Q: What surface does the binder cover? The target is general odorant-binding protein 72-like from Sitophilus, possibly just one domain of it, and the binder is a 64-residue minibinder.

Target: MSQFTKYFVFLLCASSTLAMFDESTLSDDMKKMFKILHDICVNQSGASEALINKLKIAEFPEGDKNIKCYVKCLLVQTGAMDLQGNVDVEAAMDAIPDALKDGIRVGAQHCVAKFDHVTDHCQKAYLLVQCLYEVDAEAYMMV

Starting binder: MEEEIIKKMGKPTREDMEEIKELMEEIEKELKKDKKNSKQKKLVLFLLKRIRRNQIEEFIEEKQ

Computed backbone of the complex, before any changes:
């Protein structure tokens, strides 16, 4: 196999992995679901769109209760957090494509253990998402 | 039983639940017609069902 062919195959594999979350390959169904989830959690939290846009670029403003409760709403709706603020990592993995589960599991276990003592659900969710970004920035996604 | 609960919800949430139902029906038709992207469509259905259930549970708890 030529040197050029080896590099070409490697680039295609990386591209296919990234393309799973590429907007050009995402179904309209996924985009519609994201919009519904966004609207539900804006309505429940009162979070501003300006602050949500900061979350999308991994900026985490402090001092706003509503943006923290927006994140909590996202975790609750996807099944990562229950209504009592408990986080079950295996239940959270059910919302994640199989190809990504093993890579995310260890980081998620670490972050959940780190903030298990936090009792305010909105604050807990906000700390968890920041921790998850710190341990795996490339797996980070916000709606 | 779920439909009766959803009818009692406020307008923004009720409309969201109706939109979820329509999207789920559309995806189910797509899966019967064509197996392309079936893993992604099944994940979307799973998440939509979870969102709908969680909204119903939150509504019930709020009324108590």
């Amino acid at each position: 196999m030529s040197q050029f062919t080896k590099y070409f195959v490697f680039l295609l594999c990386a591209s296919s992995t990234l393309a799973m979350f590429d907007e050009s390959t995402l179904s309209d169904d996924m985009k519609k679901m994201f919009k519904i989830l966004h609207d539900i959690c804006v309505n429940q939290s009162g979070a501003s769109e300006a602050l949500i846009n900061k979350l999308k670029i991994a900026e985490f403003p402090e001092g706003d209760k509503n943006i923290k409760c927006y994140v909590k709403c996202l975790l609750v709706q996807t099944g990562a957090m229950d209504l009592q603020g408990n986080v079950d990592v295996e239940a959270a993995m059910d919302a994640i494509p199989d190809a990504l589960k093993d890579g995310i599991r260890v980081g998620a276990q670490h972050c959940v253990a780190k903030f298990d003592h936090v009792t305010d659900h909105c604050q807990k969710a906000y700390l968890l998402v920041q921790c998850l970004y710190e341990v795996d920035a490339e797996a980070y996604m916000m709606v | 039983m779920e439909e009766e609960i959803i009818k009692k919800m406020g307008k923004p949430t009720r409309e969201d639940m109706e939109e979820i139902k329509e999207l789920m029906e559309e995806i189910e038709k797509e899966l019967k017609k064509d197996k392309k992207n079936s893993k992604q469509k099944k994940l979307v259905l799973f998440l939509l069902k979870r969102i709908r259930r969680n909204q119903i549970e939150e509504f019930i708890e709020e009324k108590q």

A: It covers a mostly helical patch. One target stretch offers the hydrophobic M30, M33, I36, L37 and I40 among charged residues such as D29 and K32. Beside it lie V76 to G79, L83, D94 and A95. The binder lays its second and third helices across this surface. Every structure and binding verdict here comes from computation, not experiment.

Q: What does E57K do, in the binder's third helix?

A: It scores far below the starting design, and the binder can no longer be placed reliably. E57 has no steady contact with the target, so the contacts don't explain the cost of reversing its charge.

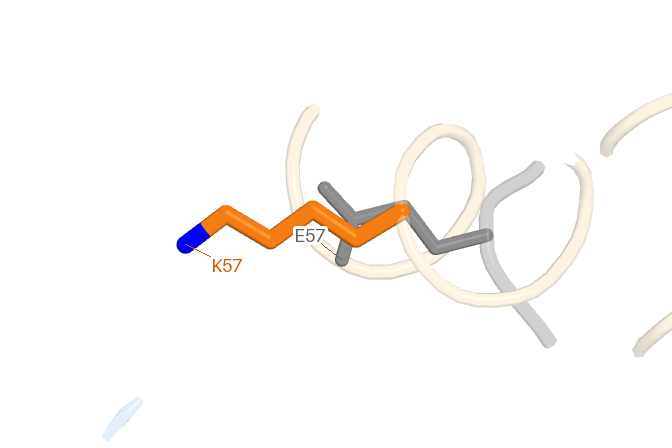
E57K, with no target residue near enough to draw; close-ups show the old side chain in gray, the new in orange and target residues in blue. In every panel, a dashed line is a polar contact in that particular model; the text counts only contacts that most of the models share.

Q: And R50S, in the same helix?

A: The modelled interaction gets much weaker, with no dependable pose. R50 lies against the target's T78 and G79 and hydrogen-bonds to the T78 backbone. Serine is probably too short to do either.

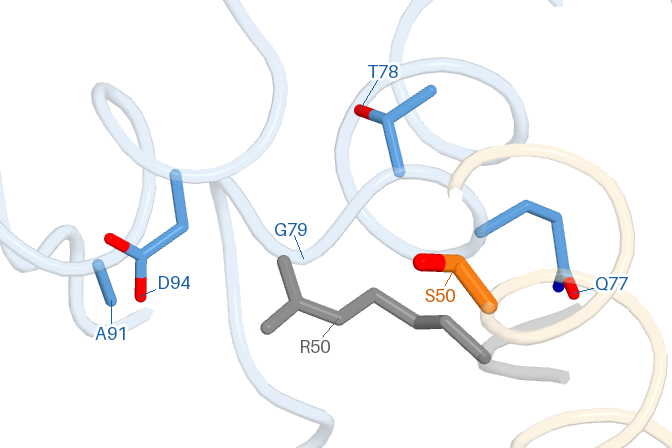
R50S laid onto the earlier pose, with target Q77, T78, G79, A91 and D94.

Q: What about P12D, in the second helix?

A: It ranks about level with the start, which stays the best design so far. Proline and aspartate both only graze the target's N43. Elsewhere, binder L43 loses target A95 and binder D16 comes near the like-charged target D39, with little net effect.

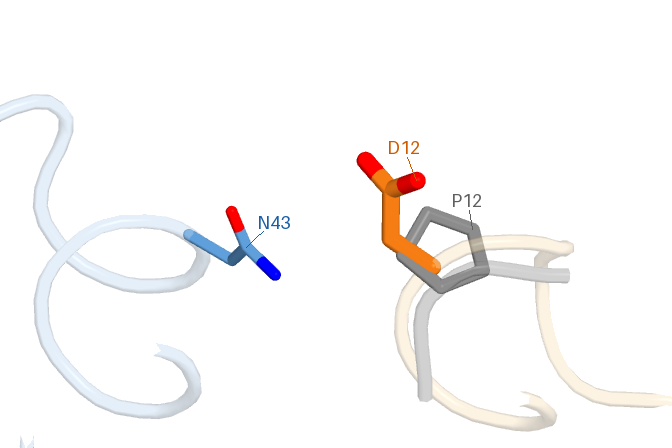
P12D beside target N43.

Q: How does I20L+I51F fare, with a substitution in each helix?

A: It is a far poorer predicted binder, and its placement is uncertain. In the start, I20 rests on the target's I36, and I51 on L37 and Q77. A reshaped side chain or a bulky ring might spoil that fit, but neither substitution can be blamed individually.

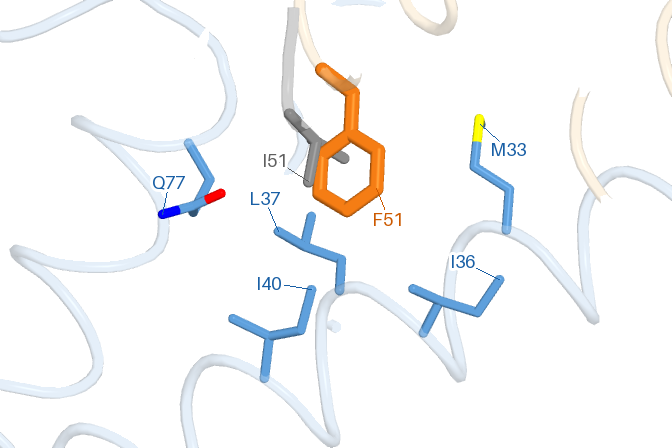
I51F among target M33, I36, L37, I40 and Q77.

Q: And I27H+F46Y, also spanning both helices?

A: The modelled interface deteriorates sharply, leaving no trustworthy pose. I27 normally lies against the target's D29, and F46 against D94. Both replacements add polar groups, but which matters is unresolved.

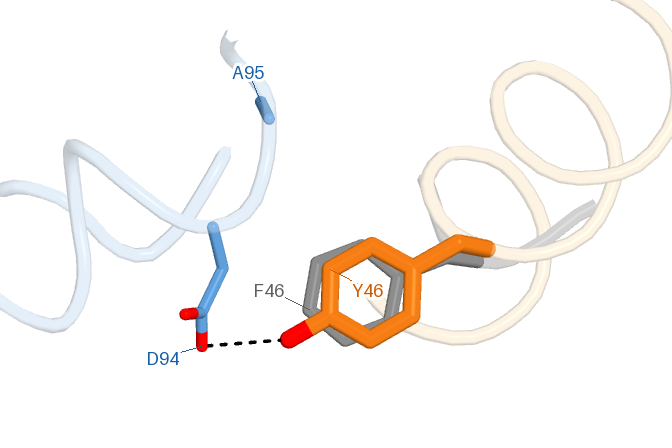
F46Y near target D94 and A95.

Q: What happens with M17V+K41N?

A: This design ranks far worse than the start and has no reliable placement. M17 only brushes the target's I40, and K41 its D29. Losing a positive charge near D29 could matter, as could valine and asparagine being poorer helix formers, but such faint contacts settle nothing.

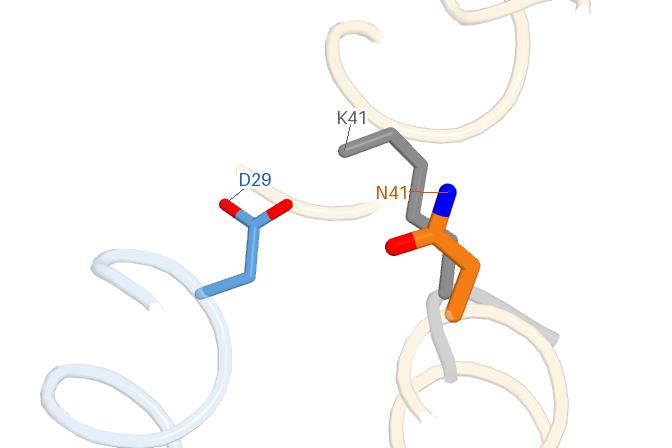
K41N near target D29.

Q: What does D16F do, in the second helix?

A: The modelled interaction gets stronger, and this becomes the best design so far. Aspartate touches only the target's I40, whereas phenylalanine spreads across D39, I40 and N43. The ring probably helps by covering more surface while removing a negative charge near D39. Binder Q40 also gains a hydrogen bond to target S27.

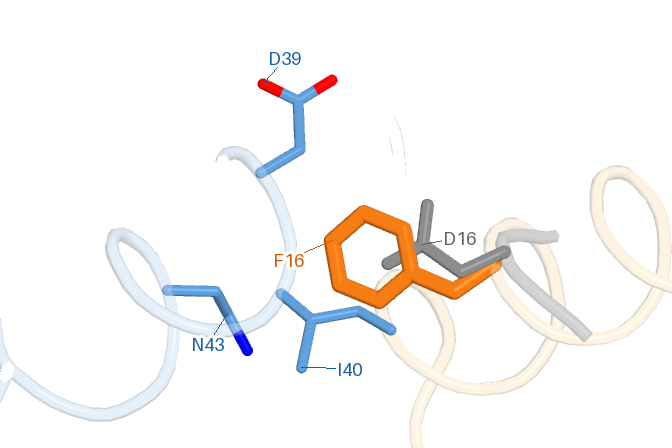
D16F with target D39, I40 and N43.

Q: With F16 carried forward, how does I27L+L48F do?

A: It scores far below the D16F design. Leucine at 27 keeps the contact with target D29, and phenylalanine at 48 reaches I36 as well as M33. However, binder E26 loses its salt bridge to target K32 and moves away from D29. The ring may be nudging the helices out of position, though the pair leaves that unproven.

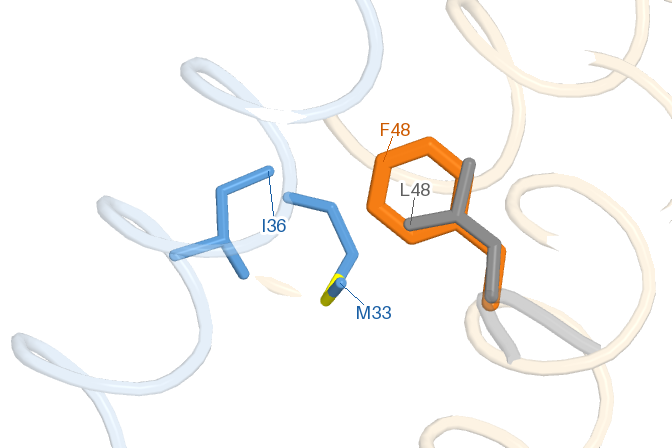
L48F with target M33 and I36.

Q: And E15K+I51M, one in each helix?

A: The ranking is essentially unchanged, so the pair is not kept. Neither residue at 15 holds a steady target contact. Methionine at 51 retains the target's L37 and Q77 and adds M33 and I36, without a net predicted gain.

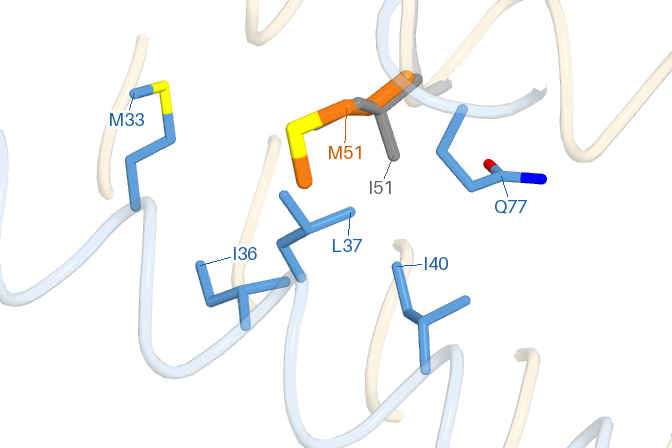
I51M amid target M33, I36, L37, I40 and Q77.

Q: What about L47M+L48Q, neighbors in the third helix?

A: The modelled interface deteriorates greatly. M47 keeps the target's M33 and A95 and adds T78, but Q48 hardly reaches M33, which L48 sits against. Binder L23 also loses M33, and the bridge from E26 to target K32 goes. A polar amide plausibly suits this hydrophobic spot poorly, although L47M may contribute.

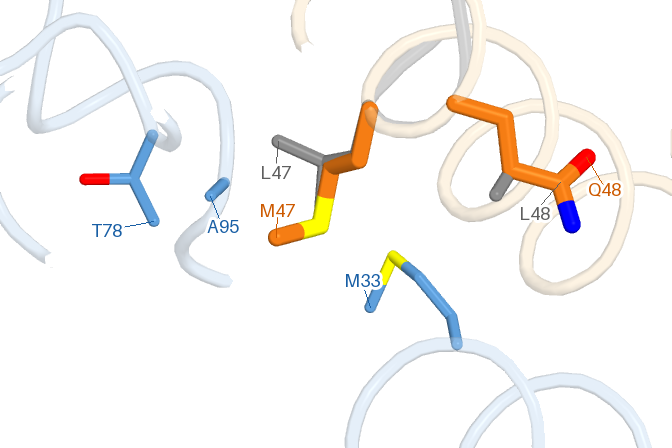
L47M+L48Q with target M33, T78 and A95.

Q: How does I51M fare alone on the D16F design?

A: It ranks far worse, and its pose is uncertain. Isoleucine's fit against target L37 and Q77 may be hard for the more flexible methionine to reproduce here. Yet the same substitution is neutral alongside E15K, a difference the contacts don't explain.

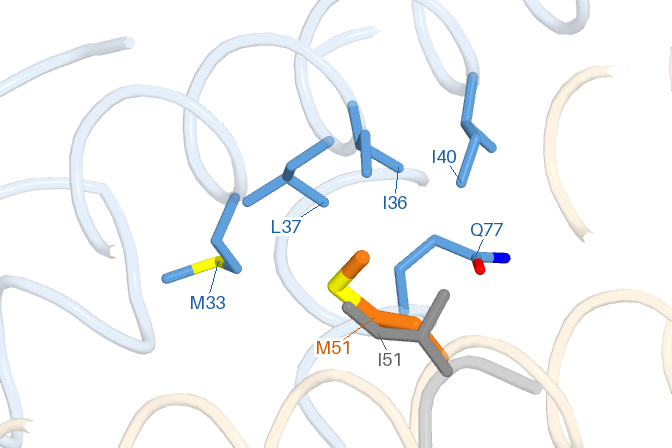
I51M with target M33, I36, L37, I40 and Q77.

Q: And Q40D+F46M, both in the third helix?

A: This is a better predicted binder and becomes the best design so far. D40 keeps the hydrogen bond to target S27, though it gives up M30 and sits near the like-charged D29. M46 lies against D94, as phenylalanine does. Binder L43 gains target M30, I51 gains M33, and R50 trades G79 for A91. The helix may be settling more snugly, but the credit belongs to the pair.

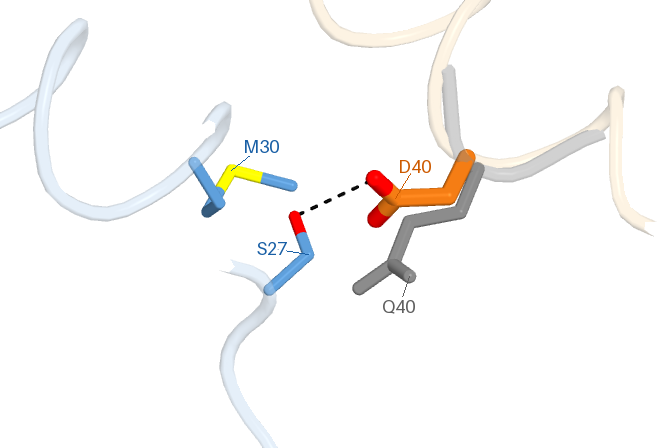
Q40D with target S27 and M30.

Q: Building on D16F+Q40D+F46M, what does E57K+K63Q do near the binder's C-terminus?

A: The modelled interaction gets weaker. Either residue at 57 just skims the target's L83, and position 63 has no steady contact. Farther off, F16 slips from target D39 and N43 toward I36, which binder E19 loses. Binder L47 gains T78 and I51 gains I36, apparently without making up the loss.

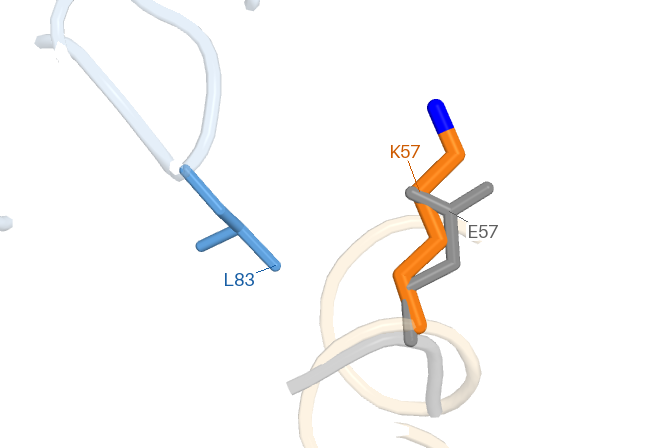
E57K beside target L83.

Q: And K33E+E57K, two charge reversals?

A: The design scores far below the best design so far. Binder position 33 has no steady contact either way. K57 now rests on target L83, and L47, I51 and N54 gain interactions, but F16 again loses D39 and N43, and E19 loses I36. Every design with K57 fares worse, suggesting that glutamate helps indirectly, perhaps through charge balance.

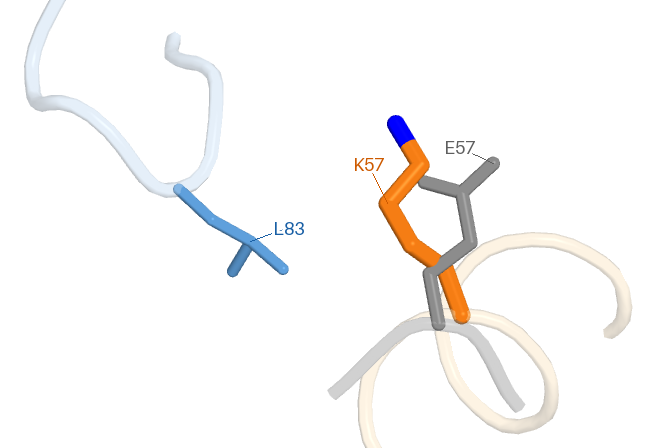
E57K next to target L83.

Q: What does F16I do, back in the second helix?

A: It is a poorer predicted binder. Isoleucine touches only the target's I40, giving up D39 and N43. Binder E19 and L43 lose contacts too, while L47 and Q55 gain some. Since both aspartate and isoleucine trail phenylalanine, the ring's breadth seems to matter, beyond hydrophobicity alone.

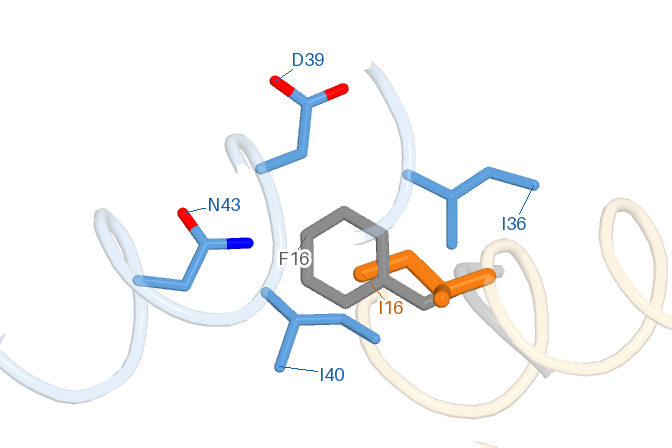
F16I with target I36, D39, I40 and N43.

Q: How does I51M do with D40 and M46 present?

A: It scores about the same and is not kept. Methionine preserves the contacts with target M33, L37 and Q77, including a backbone-to-backbone hydrogen bond with Q77, and adds I36. Tolerance for it evidently depends on the rest of the binder.

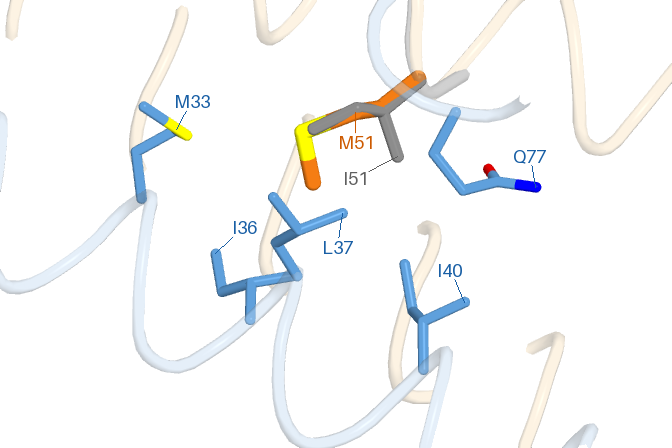
I51M surrounded by target M33, I36, L37, I40 and Q77.

Q: What about E26K, in the second helix?

A: The modelled interaction holds steady, so E26 stays. Glutamate forms a salt bridge with the target's K32, while lysine forms one with D29, and binder L47 picks up A95. With opposite target charges side by side, one bridge probably replaces the other.

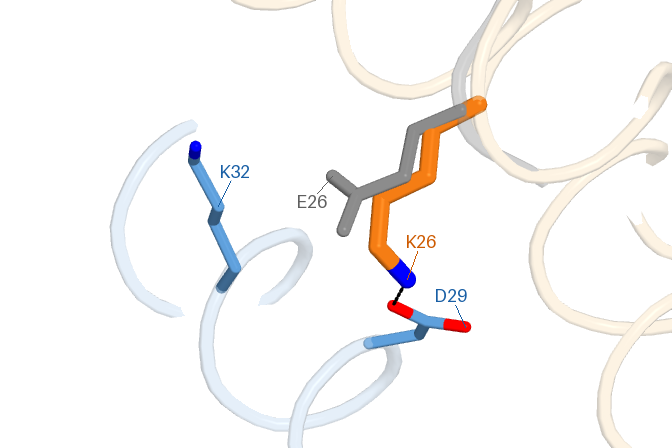
E26K with target D29 and K32.

Q: And I27L+I51M, one in each helix?

A: It ranks level with the best design so far and is not adopted. L27 lies against target D29 just as isoleucine does, and M51 again adds I36. Tolerance of L27 here points toward L48F as the trouble in the earlier pair, though the backgrounds differ.

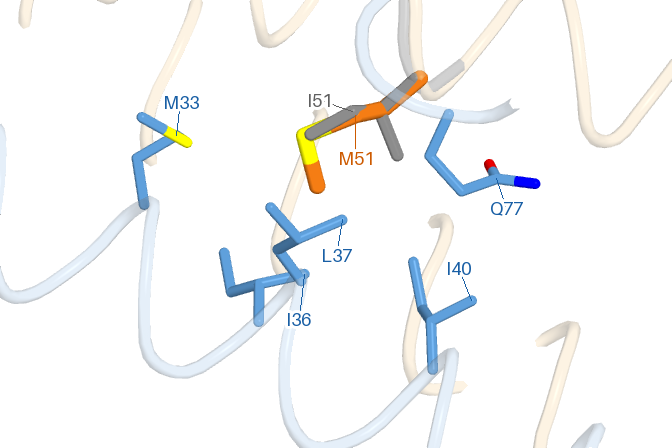
I51M near target M33, I36, L37, I40 and Q77.

Q: Which design comes out best overall?

A: The one carrying D16F+Q40D+F46M. It ranks far better than the start, and its interface is predicted with confidence.

Final binder: MEEEIIKKMGKPTREFMEEIKELMEEIEKELKKDKKNSKDKKLVLMLLKRIRRNQIEEFIEEKQ

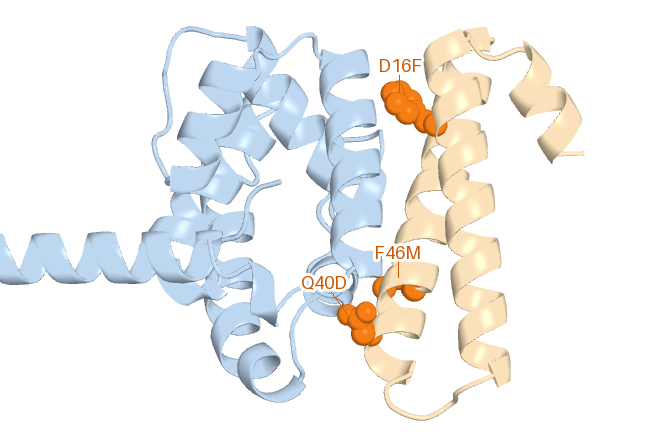
The final complex, with the target pale blue, the binder pale orange and side chains that differ from the start as orange spheres.

Q: So what does this target want from a binder?

A: The predictions favor a broad aromatic side chain at binder position 16, covering target D39, I40 and N43. They favor a hydrophobic center, with binder L23, V44, L47, L48 and I51 around target M33, and I20 on I36. They also favor a long arginine at 50, which in the final design hydrogen-bonds to the backbones of target T78 and A91 and forms a salt bridge with D94. Binder N54, Q55 and E58 supply hydrogen bonds around target Q77, though no substitution probes them.

At the edges, D40 and M46 are favored as a pair, binder K41 pairs with target D29, and position 26 accepts either charge. The predictions argue against lysine at 57, serine at 50, a smaller residue at 16 and, less certainly, a bulky or polar replacement at 48. Methionine at 51 is neutral at best despite touching more of the target, so extra contacts alone do not make a better predicted binder.